Reading an antibody interface on TTE1452

The surface this antibody Fv covers on TTE1452, a UPF0102 protein from Caldanaerobacter subterraneus subsp. tengcongensis, spans one face of a helix, a neighbouring strand and nearby loops. It offers hydrophobic side chains, polar amides and exposed backbone.

Target sequence: MKKVNKKTVGSVGEKIAAQYLSKKGYKILEKNFKCKIGEIDLIALYKNQIVFVEVKTRTSVNFGLPSEAVDFHKQQKIVKIAQVYIASSNFKQYQPRFDIIEVYLNPEKLTLEKVNHILNAF

Starting antibody: VH: QVQLVQSGAEVKKPGASVKVSCKAFGYTSDKGKTHWVRQAPGQGLEWVGWILAGFDFTRYAQKFQGRVTMTRDTSISTAYMELSRLRSDDTAVYYCARGGKELGGALESWGQGTMVTVSS VL: DIQMTQSPSSVSASVGDRVTIACQASQYIDYDLNWYQQRPGKAPQLLIYAANRLLSGVPSRFSGSGSGTDFTLTINSLQPEDFATYYCQQTFVTPYTFGGGTKLEIK

Folding the sequences together gives this model.
């Protein structure tokens, strides 16, 4: 079995998450948004909501508890970035929401097995 | 699933401040938004604002902007609402409330309420 | 701010009656409307969210309908425990405003 690059696995997962949201009627505003504080995987609009998304990509090789835990410090950075993003844009009246999307991939083909969208995850 | 317990009743004079606490117990007690809603005697419900539990992110109703401060202490799963420059028309029961997952902001869990009386 | 207008402000009814309570938003709010029950001296309790979705554990005699600006709470076959005040609330945009309430009293 070939060992798959973690950057490639994460990039595939983020692409799948963006497509998943688009098919559900979300408008993707940002992919891999970076600023001085850190980065957010996806920023999207849904109706009157602005949604900040952390994408967690998993394979059967990487299936396990340690690699999938979202720590509190990462969530704090996402929330701080969200506040800056909202303040510096035309989205001040939008309702902020913080989601996690878990993407499960086949480890050999990197094909989608499952998407688990956790609304209001934090 | 979340149980909310609030601090006790308070009597204040006009111009003072009050700080009400809301301790959360149960699953996901340190996640999501904690809302504050007040109810003057014999009156309806009025939304004050929310704080994202575990974080320093708030949104307030415009009429309270500049007088209300919402904070939290994540180590004890407690949210606070402080209202300053109190007036007699701030007399009300103050509730904290939390939504559930996928309830669209609907408030599933409510504290017991804290009566704040402002009188000279 | 979105103004929520509830009617009637009060209603007298008997056990077994059917009661409807109306709630109108001053602006479009999609399905982002919730209904609460409040008994005297108690905190509100959520009954219905997203206009028509019953919270788990709420009796099926409660139902909600509507979208956009006009919404209705219906209580079929009133029970003694249903005599309380009912509030609608929109959660489309902050501030999350409530209706003025409808007091349901026993006849």
């Amino acid at each position: 079995m070939k060992k798959v690059n973690k950057k490639t696995v994460g990039s595939v997962g983020e692409k799948i998450a963006a497509q998943y949201l688009s098919k559900k009627g979300y408008k993707i505003l940002e992919k891999n948004f970076k600023c001085k504080i850190g980065e957010i995987d996806l920023i999207a609009l849904y109706k009157n909501q602005i949604v900040f998304v952390e994408v967690k990509t998993r394979t059967s090789v990487n299936f396990g508890l340690p690699s999938e835990a979202v720590d509190f410090h990462k969530q704090q950075k996402i929330v701080k970035i969200a506040q800056v993003y909202i303040a510096s844009s035309n989205f001040k009246q939008y309702q902020p929401r913080f989601d996690i999307i878990e993407v499960y991939l086949n480890p050999e083909k990197l094909t989608l097995e499952k998407v688990n969208h956790i609304l209001n995850a934090f | 699933q979340v149980q909310l317990v609030q601090s006790g009743a308070e009597v204040k004079k006009p111009g003072a401040s009050v700080k009400v606490s809301c301790k959360a117990f149960g699953y996901t007690s340190d996640k999501g938004k904690t809302h504050w809603v007040r109810q003057a005697p014999g009156q309806g419900l009025e939304w004050v604002g929310w704080i994202l539990a575990g974080f320093d992110f708030t949104r307030y109703a415009q009429k309270f902007q500049g007088r209300v401060t919402m904070t939290r202490d994540t180590s004890i799963s407690t949210a606070y609402m402080e209202l300053s420059r109190l007036r007699s028309d701030d007399t009300a029961v103050y509730y904290c409330a939390r939504g559930g997952k996928e309830l669209g902001g609907a408030l599933e869990s409510w504290g017991q309420g804290t009566m704040v009386t402002v009188s000279s | 701010d979105i103004q929520m207008t509830q009617s009637p402000s009060s209603v007298s009814a008997s056990v077994g009656d059917r009661v409807t309570i109306a709630c109108q938003a001053s602006q479009y709010i999609d399905y982002d409307l919730n209904w609460y029950q409040q008994r005297p001296g108690k905190a509100p309790q959520l009954l219905i969210y997203a206009a028509n979705r019953l919270l788990s554990g709420v009796p099926s005699r409660f139902s909600g309908s509507g979208s956009g600006t006009d919404f209705t709470l219906t209580i079929n076959s009133l029970q003694p425990e249903d005599f309380a005040t009912y509030y609608c609330q929109q959660t489309f945009v902050t501030p999350y405003t409530f209706g003025g309430g409808t007091k349901l009293e026993i006849k």

Numbering is sequential along each chain. All structures and outcomes here are computed predictions, with no experiment behind them.

At the outset, heavy-chain CDR-H2 lies across the helix and strand around target Val79, Pro96 and Phe98, while light-chain CDR-L3 meets target Asn48 and Gln95.

What happens if we change light-chain tyrosine 96 to serine? Predicted affinity holds steady, and the start remains the current lead. Serine gives up tyrosine's hydrogen bond and packing with target Gln95, but new contacts elsewhere, with target Lys47, Asn48 and Leu119, may compensate.

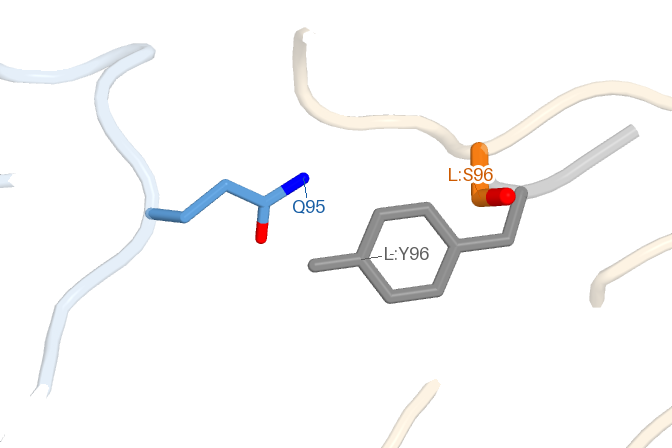
Light-chain tyrosine 96 to serine beside target Gln95, with the old side chain gray, the new orange and target residues blue. The close-ups each come from a single predicted structure, whose polar contacts are dashed; only those that persist from model to model count as bonds in the text.

How about light-chain aspartate 32 to serine with valine 93 to phenylalanine? This candidate is a poorer predicted binder and is dropped. Both original residues only graze the target, and without a reliable modelled pose, the contacts cannot explain the loss.

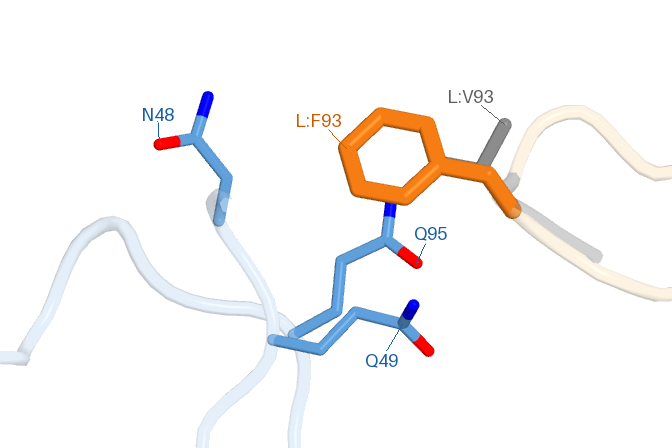
Light-chain valine 93 to phenylalanine near target Asn48, Gln49 and Gln95, with the old binder overlaid on the new pose.

What does heavy-chain glycine 54 to glutamine do? Predicted affinity rises, making this the current lead. Glycine skims target Phe72 and Gln76, and glutamine merely brushes Phe72, so no clear contact accounts for the gain.

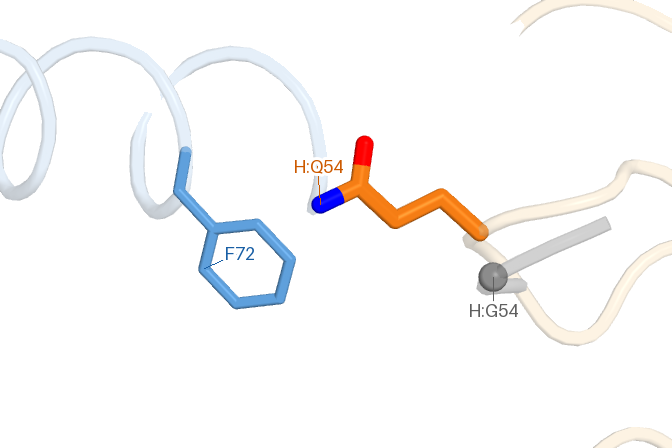
Heavy-chain glycine 54 to glutamine beside target Phe72.

And next door, heavy-chain phenylalanine 55 to histidine? The candidate is predicted to bind far worse. Phenylalanine nestles among target Phe72, Gln75, Gln76, Val79 and Phe122, whereas histidine yields no dependable pose. A smaller, more polar ring probably suits this largely hydrophobic patch poorly.

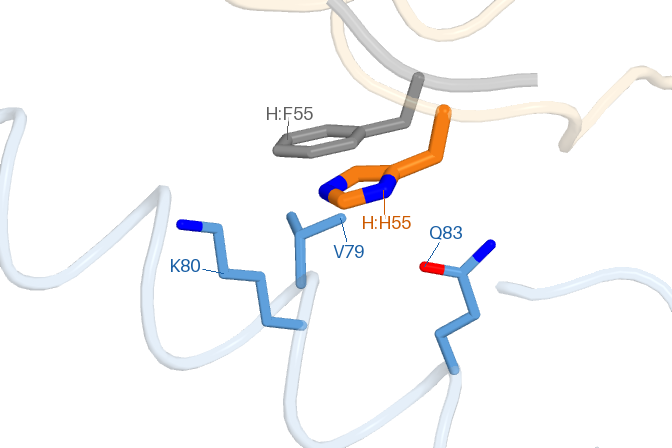
Heavy-chain phenylalanine 55 to histidine, overlaid near target Val79, Lys80 and Gln83.

What about heavy-chain phenylalanine 55 to serine? Predicted affinity again falls sharply, so phenylalanine stays. The pose is uncertain, and a short hydroxyl side chain presumably cannot cover the surface the ring buries.

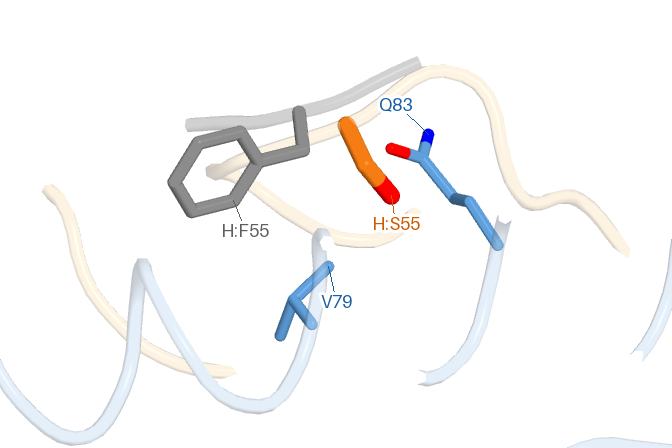
Heavy-chain phenylalanine 55 to serine, overlaid near target Val79 and Gln83.

How does heavy-chain glutamine 54 to arginine fare with light-chain valine 93 to phenylalanine? The pair comes out ahead in the prediction and becomes the current lead. Where the old residues made glancing contact, arginine rests against target Phe72 and phenylalanine against target Asn48, Gln93 and Tyr94. The larger side chains may bury enough surface to outweigh contacts lost by heavy-chain Lys33 and Leu52, though neither substitution can take sole credit.

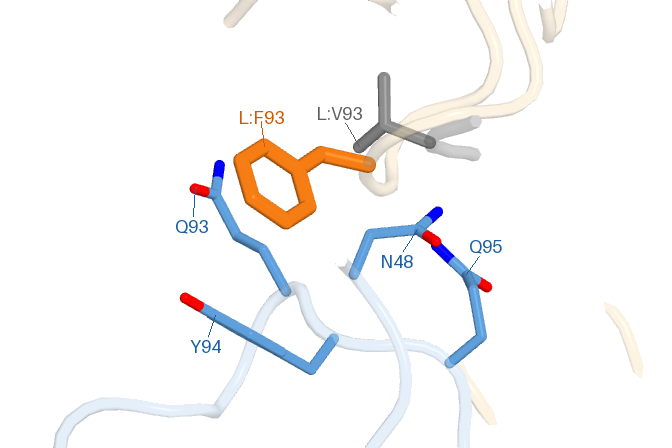
Light-chain valine 93 to phenylalanine among target Asn48, Gln93, Tyr94 and Gln95.

What follows from heavy-chain lysine 33 to tyrosine, plus light-chain aspartate 32 to serine and phenylalanine 92 to leucine? This is a far poorer predicted binder, and we set it aside. In the current lead, the lysine has no stable partner, the aspartate hydrogen-bonds to target Asn48, and the phenylalanine lies against Asn48. Disturbing that loop contact could matter, but there is no trustworthy pose to check.

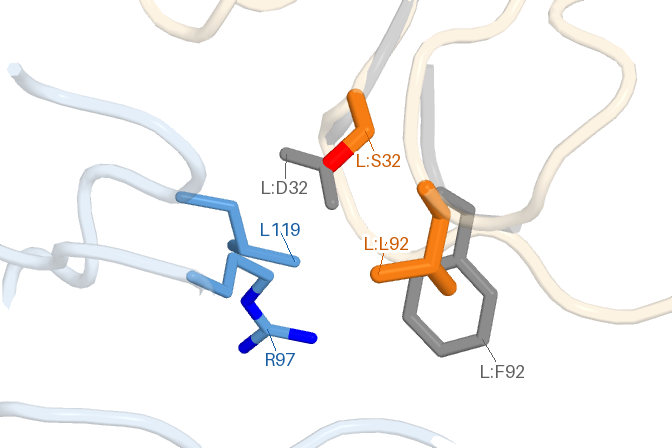
Light-chain phenylalanine 92 to leucine and aspartate 32 to serine, overlaid near target Arg97 and Leu119.

What if heavy-chain lysine 33 to tyrosine and light-chain aspartate 32 to serine come with heavy-chain glycine 104 to proline? This candidate is predicted to bind better, and all three substitutions enter the current lead. Two idle positions now engage: tyrosine hydrogen-bonds to the backbone of target Pro96, and proline presses against target Gln95, perhaps also stiffening CDR-H3. Serine loses the bond to target Asn48. The contrast with the previous candidate could reflect adding proline, retaining light-chain Phe92, or both.

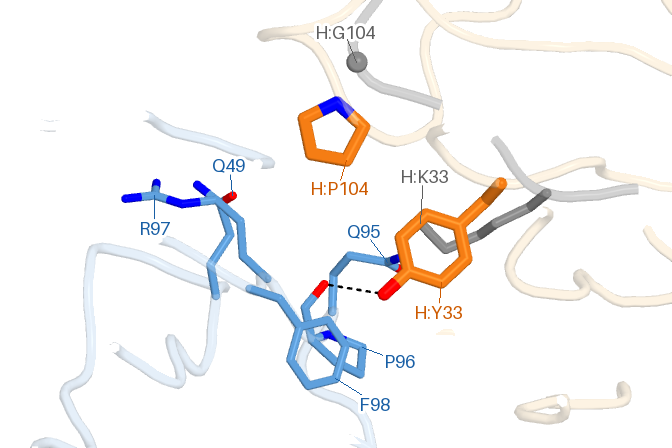
Heavy-chain lysine 33 to tyrosine and glycine 104 to proline near target Gln95, Pro96 and Phe98.

Where does light-chain phenylalanine 92 to lysine leave us? About level in the prediction, with the current lead unchanged. The packing and backbone hydrogen bond at target Asn48 fade, while heavy-chain Lys101 gains contact with target Leu119. This particular ring appears replaceable.

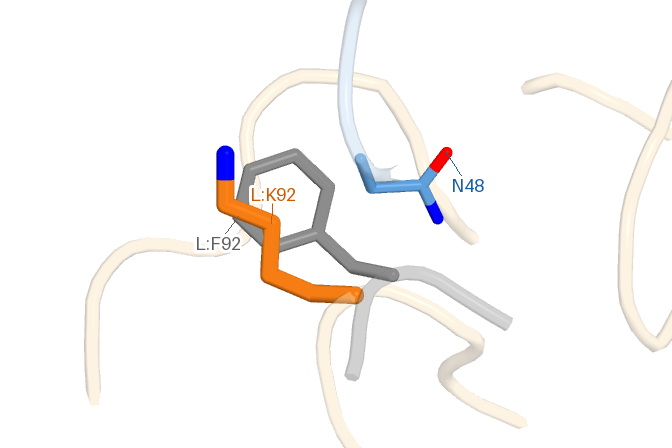
Light-chain phenylalanine 92 to lysine beside target Asn48.

What would you expect from heavy-chain lysine 31 to valine with proline 104 to tyrosine? Predicted affinity falls steeply, and neither is kept. The lysine hardly reaches target Ala121, while the proline sits against target Gln95. Bulky tyrosine may not fit there, but paired substitutions and an unsettled pose leave the cause open.

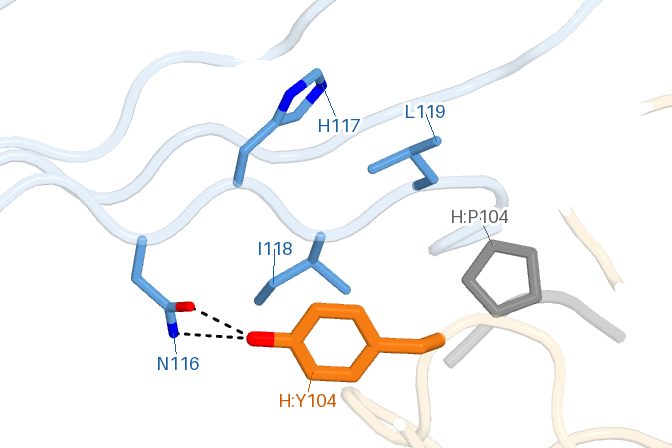
Heavy-chain proline 104 to tyrosine, overlaid near target His117, Ile118 and Leu119.

How about heavy-chain tryptophan 50 to leucine, arginine 54 to lysine and arginine 59 to leucine? Predicted binding is much the same, so the current lead stands. Heavy-chain Leu50 loses the indole's contacts with target Gln95 and Pro96, and heavy-chain Leu59 still touches Pro96 but cannot make arginine's hydrogen bonds to the target backbone. In possible compensation, the lysine meets target Phe72 and hydrogen-bonds to target Gln75.

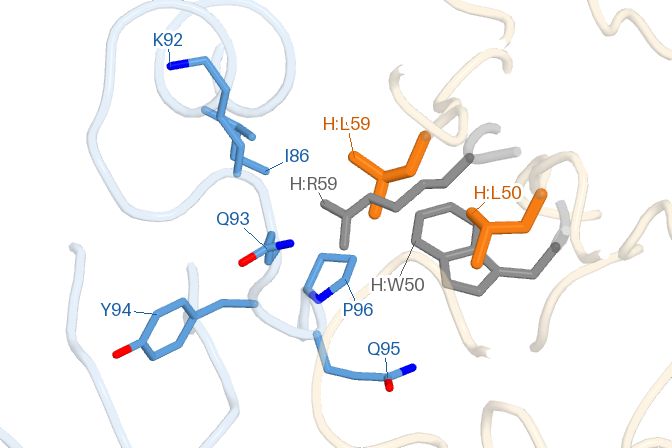
Heavy-chain arginine 59 to leucine and tryptophan 50 to leucine near target Tyr94, Gln95 and Pro96.

What comes of heavy-chain phenylalanine 57 to asparagine and lysine 101 to serine, with light-chain phenylalanine 93 to isoleucine? The candidate roughly ties in the prediction and is not adopted. It docks differently, however: asparagine bonds to the backbone of target Leu119, serine grazes target Gln49, and isoleucine takes over target Val79 and Phe98 from heavy-chain Phe57. The tie therefore says little about these substitutions in the original pose.

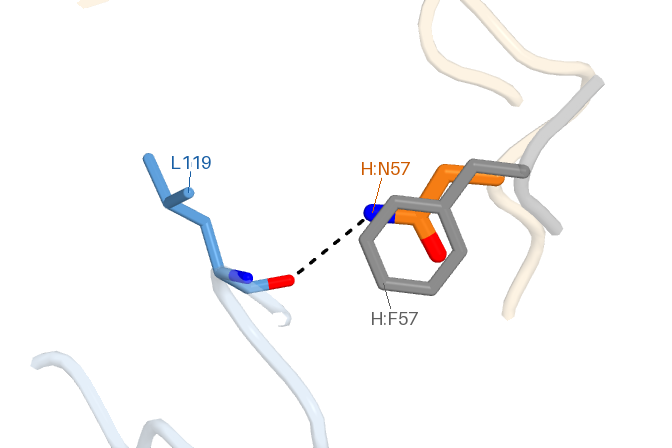
Heavy-chain phenylalanine 57 to asparagine, overlaid near target Leu119.

And heavy-chain tyrosine 33 to tryptophan, phenylalanine 57 to leucine and lysine 101 to serine? Predicted affinity hardly moves, and the current lead stays. Leucine preserves phenylalanine's contacts with target Val79, Gln83, Pro96 and Phe98, suggesting that an aliphatic side chain can serve here. Tryptophan trades a hydrogen bond for packing against target Pro96 and Phe98, and serine loses the backbone bond to target Asn120.

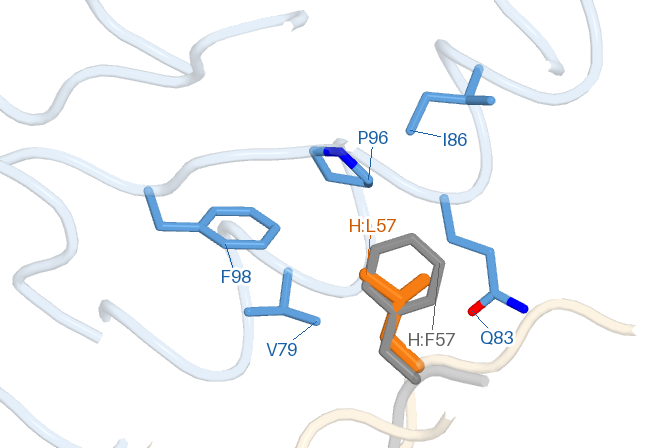
Heavy-chain phenylalanine 57 to leucine among target Val79, Gln83, Pro96 and Phe98.

What about heavy-chain phenylalanine 55 to threonine with light-chain phenylalanine 93 to alanine? The pair scores far below the current lead in the prediction, with no convincing pose. Both substitutions remove rings, one from the patch around target Phe72 and one from target Gln93 and Tyr94. Earlier results suggest the heavy-chain substitution alone could account for this.

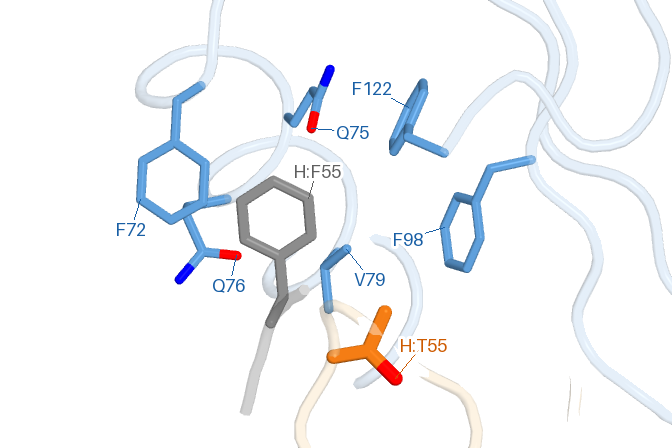
Heavy-chain phenylalanine 55 to threonine near target Phe72, Val79 and Phe122.

How does light-chain threonine 94 to histidine fare? It comes out behind in the prediction, so threonine stays. Histidine keeps most of the hydrogen bonding to target Gln93 and adds packing and a bond to target Gln95, while heavy-chain Arg59 loses its bond to the backbone of target Tyr94. The contacts do not clearly explain the decline: new interactions need not raise predicted affinity.

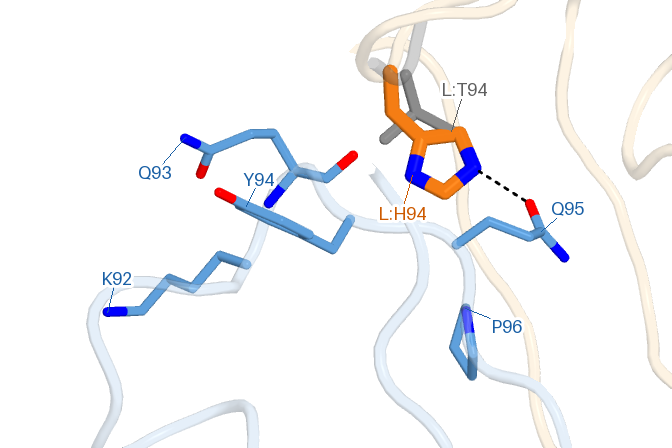
Light-chain threonine 94 to histidine beside target Gln93, Tyr94 and Gln95.

What happens with heavy-chain tyrosine 33 to asparagine and phenylalanine 57 to glycine? This candidate is predicted to bind much worse and is discarded. Its pose is unresolved, but glycine has no side chain to cover target Val79 and Phe98, and asparagine may be too short to reach the backbone of target Pro96. Either could contribute.

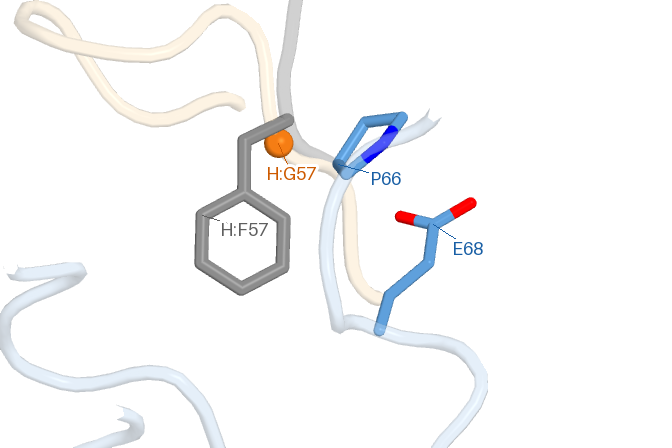
Heavy-chain phenylalanine 57 to glycine, overlaid near target Pro66 and Glu68.

What does heavy-chain arginine 59 to methionine change? Little in predicted affinity, and the current lead holds. Methionine forfeits the backbone bonds to target Lys92 and Tyr94 and the packing against target Pro96. New contacts between CDR-H3 and target Asn120 may offset this.

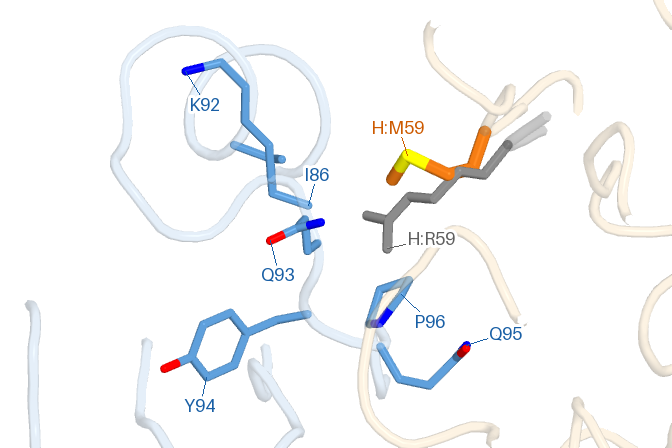
Heavy-chain arginine 59 to methionine near target Lys92, Tyr94 and Pro96.

The best design overall carries heavy-chain Tyr33, Arg54 and Pro104 with light-chain Ser32 and Phe93. It has a confidently modelled interface and is predicted to bind far better than the start.

Its sequence: VH: QVQLVQSGAEVKKPGASVKVSCKAFGYTSDKGYTHWVRQAPGQGLEWVGWILARFDFTRYAQKFQGRVTMTRDTSISTAYMELSRLRSDDTAVYYCARGGKELPGALESWGQGTMVTVSS VL: DIQMTQSPSSVSASVGDRVTIACQASQYIDYSLNWYQQRPGKAPQLLIYAANRLLSGVPSRFSGSGSGTDFTLTINSLQPEDFATYYCQQTFFTPYTFGGGTKLEIK

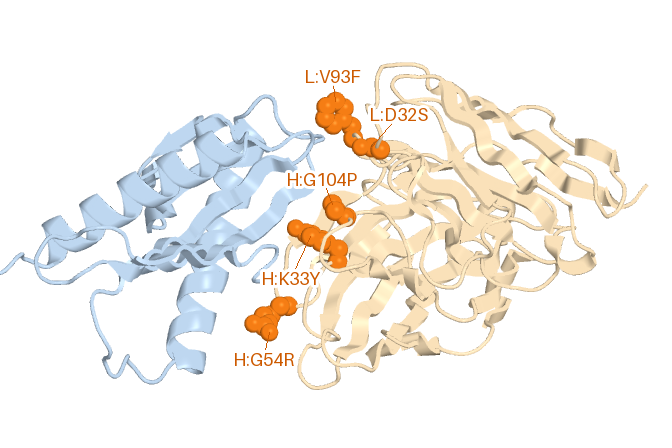
The final complex, with the target pale blue, the binder pale orange and side chains that differ from the start as orange spheres.

So what does this target want? Above all, the predictions favor hydrophobic cover for its helix and strand: phenylalanine at heavy-chain 55 against target Phe72, Val79 and Phe122, and phenylalanine or perhaps leucine at heavy-chain 57 over target Pro96 and Phe98. On the evidence of combined substitutions, they also favor an aromatic residue at heavy-chain 33, proline at heavy-chain 104 and phenylalanine at light-chain 93, lining the target from Gln93 to Pro96. A long polar or basic side chain suits heavy-chain 54, and threonine is preferred to histidine at light-chain 94.

Heavy-chain 50 and 59 and light-chain 92 and 96 each tolerate a replacement, despite their visible contacts. The predictions argue against small or polar residues at heavy-chain 55, and against combinations that strip both heavy-chain 33 and 57 of their rings or put tyrosine at heavy-chain 104.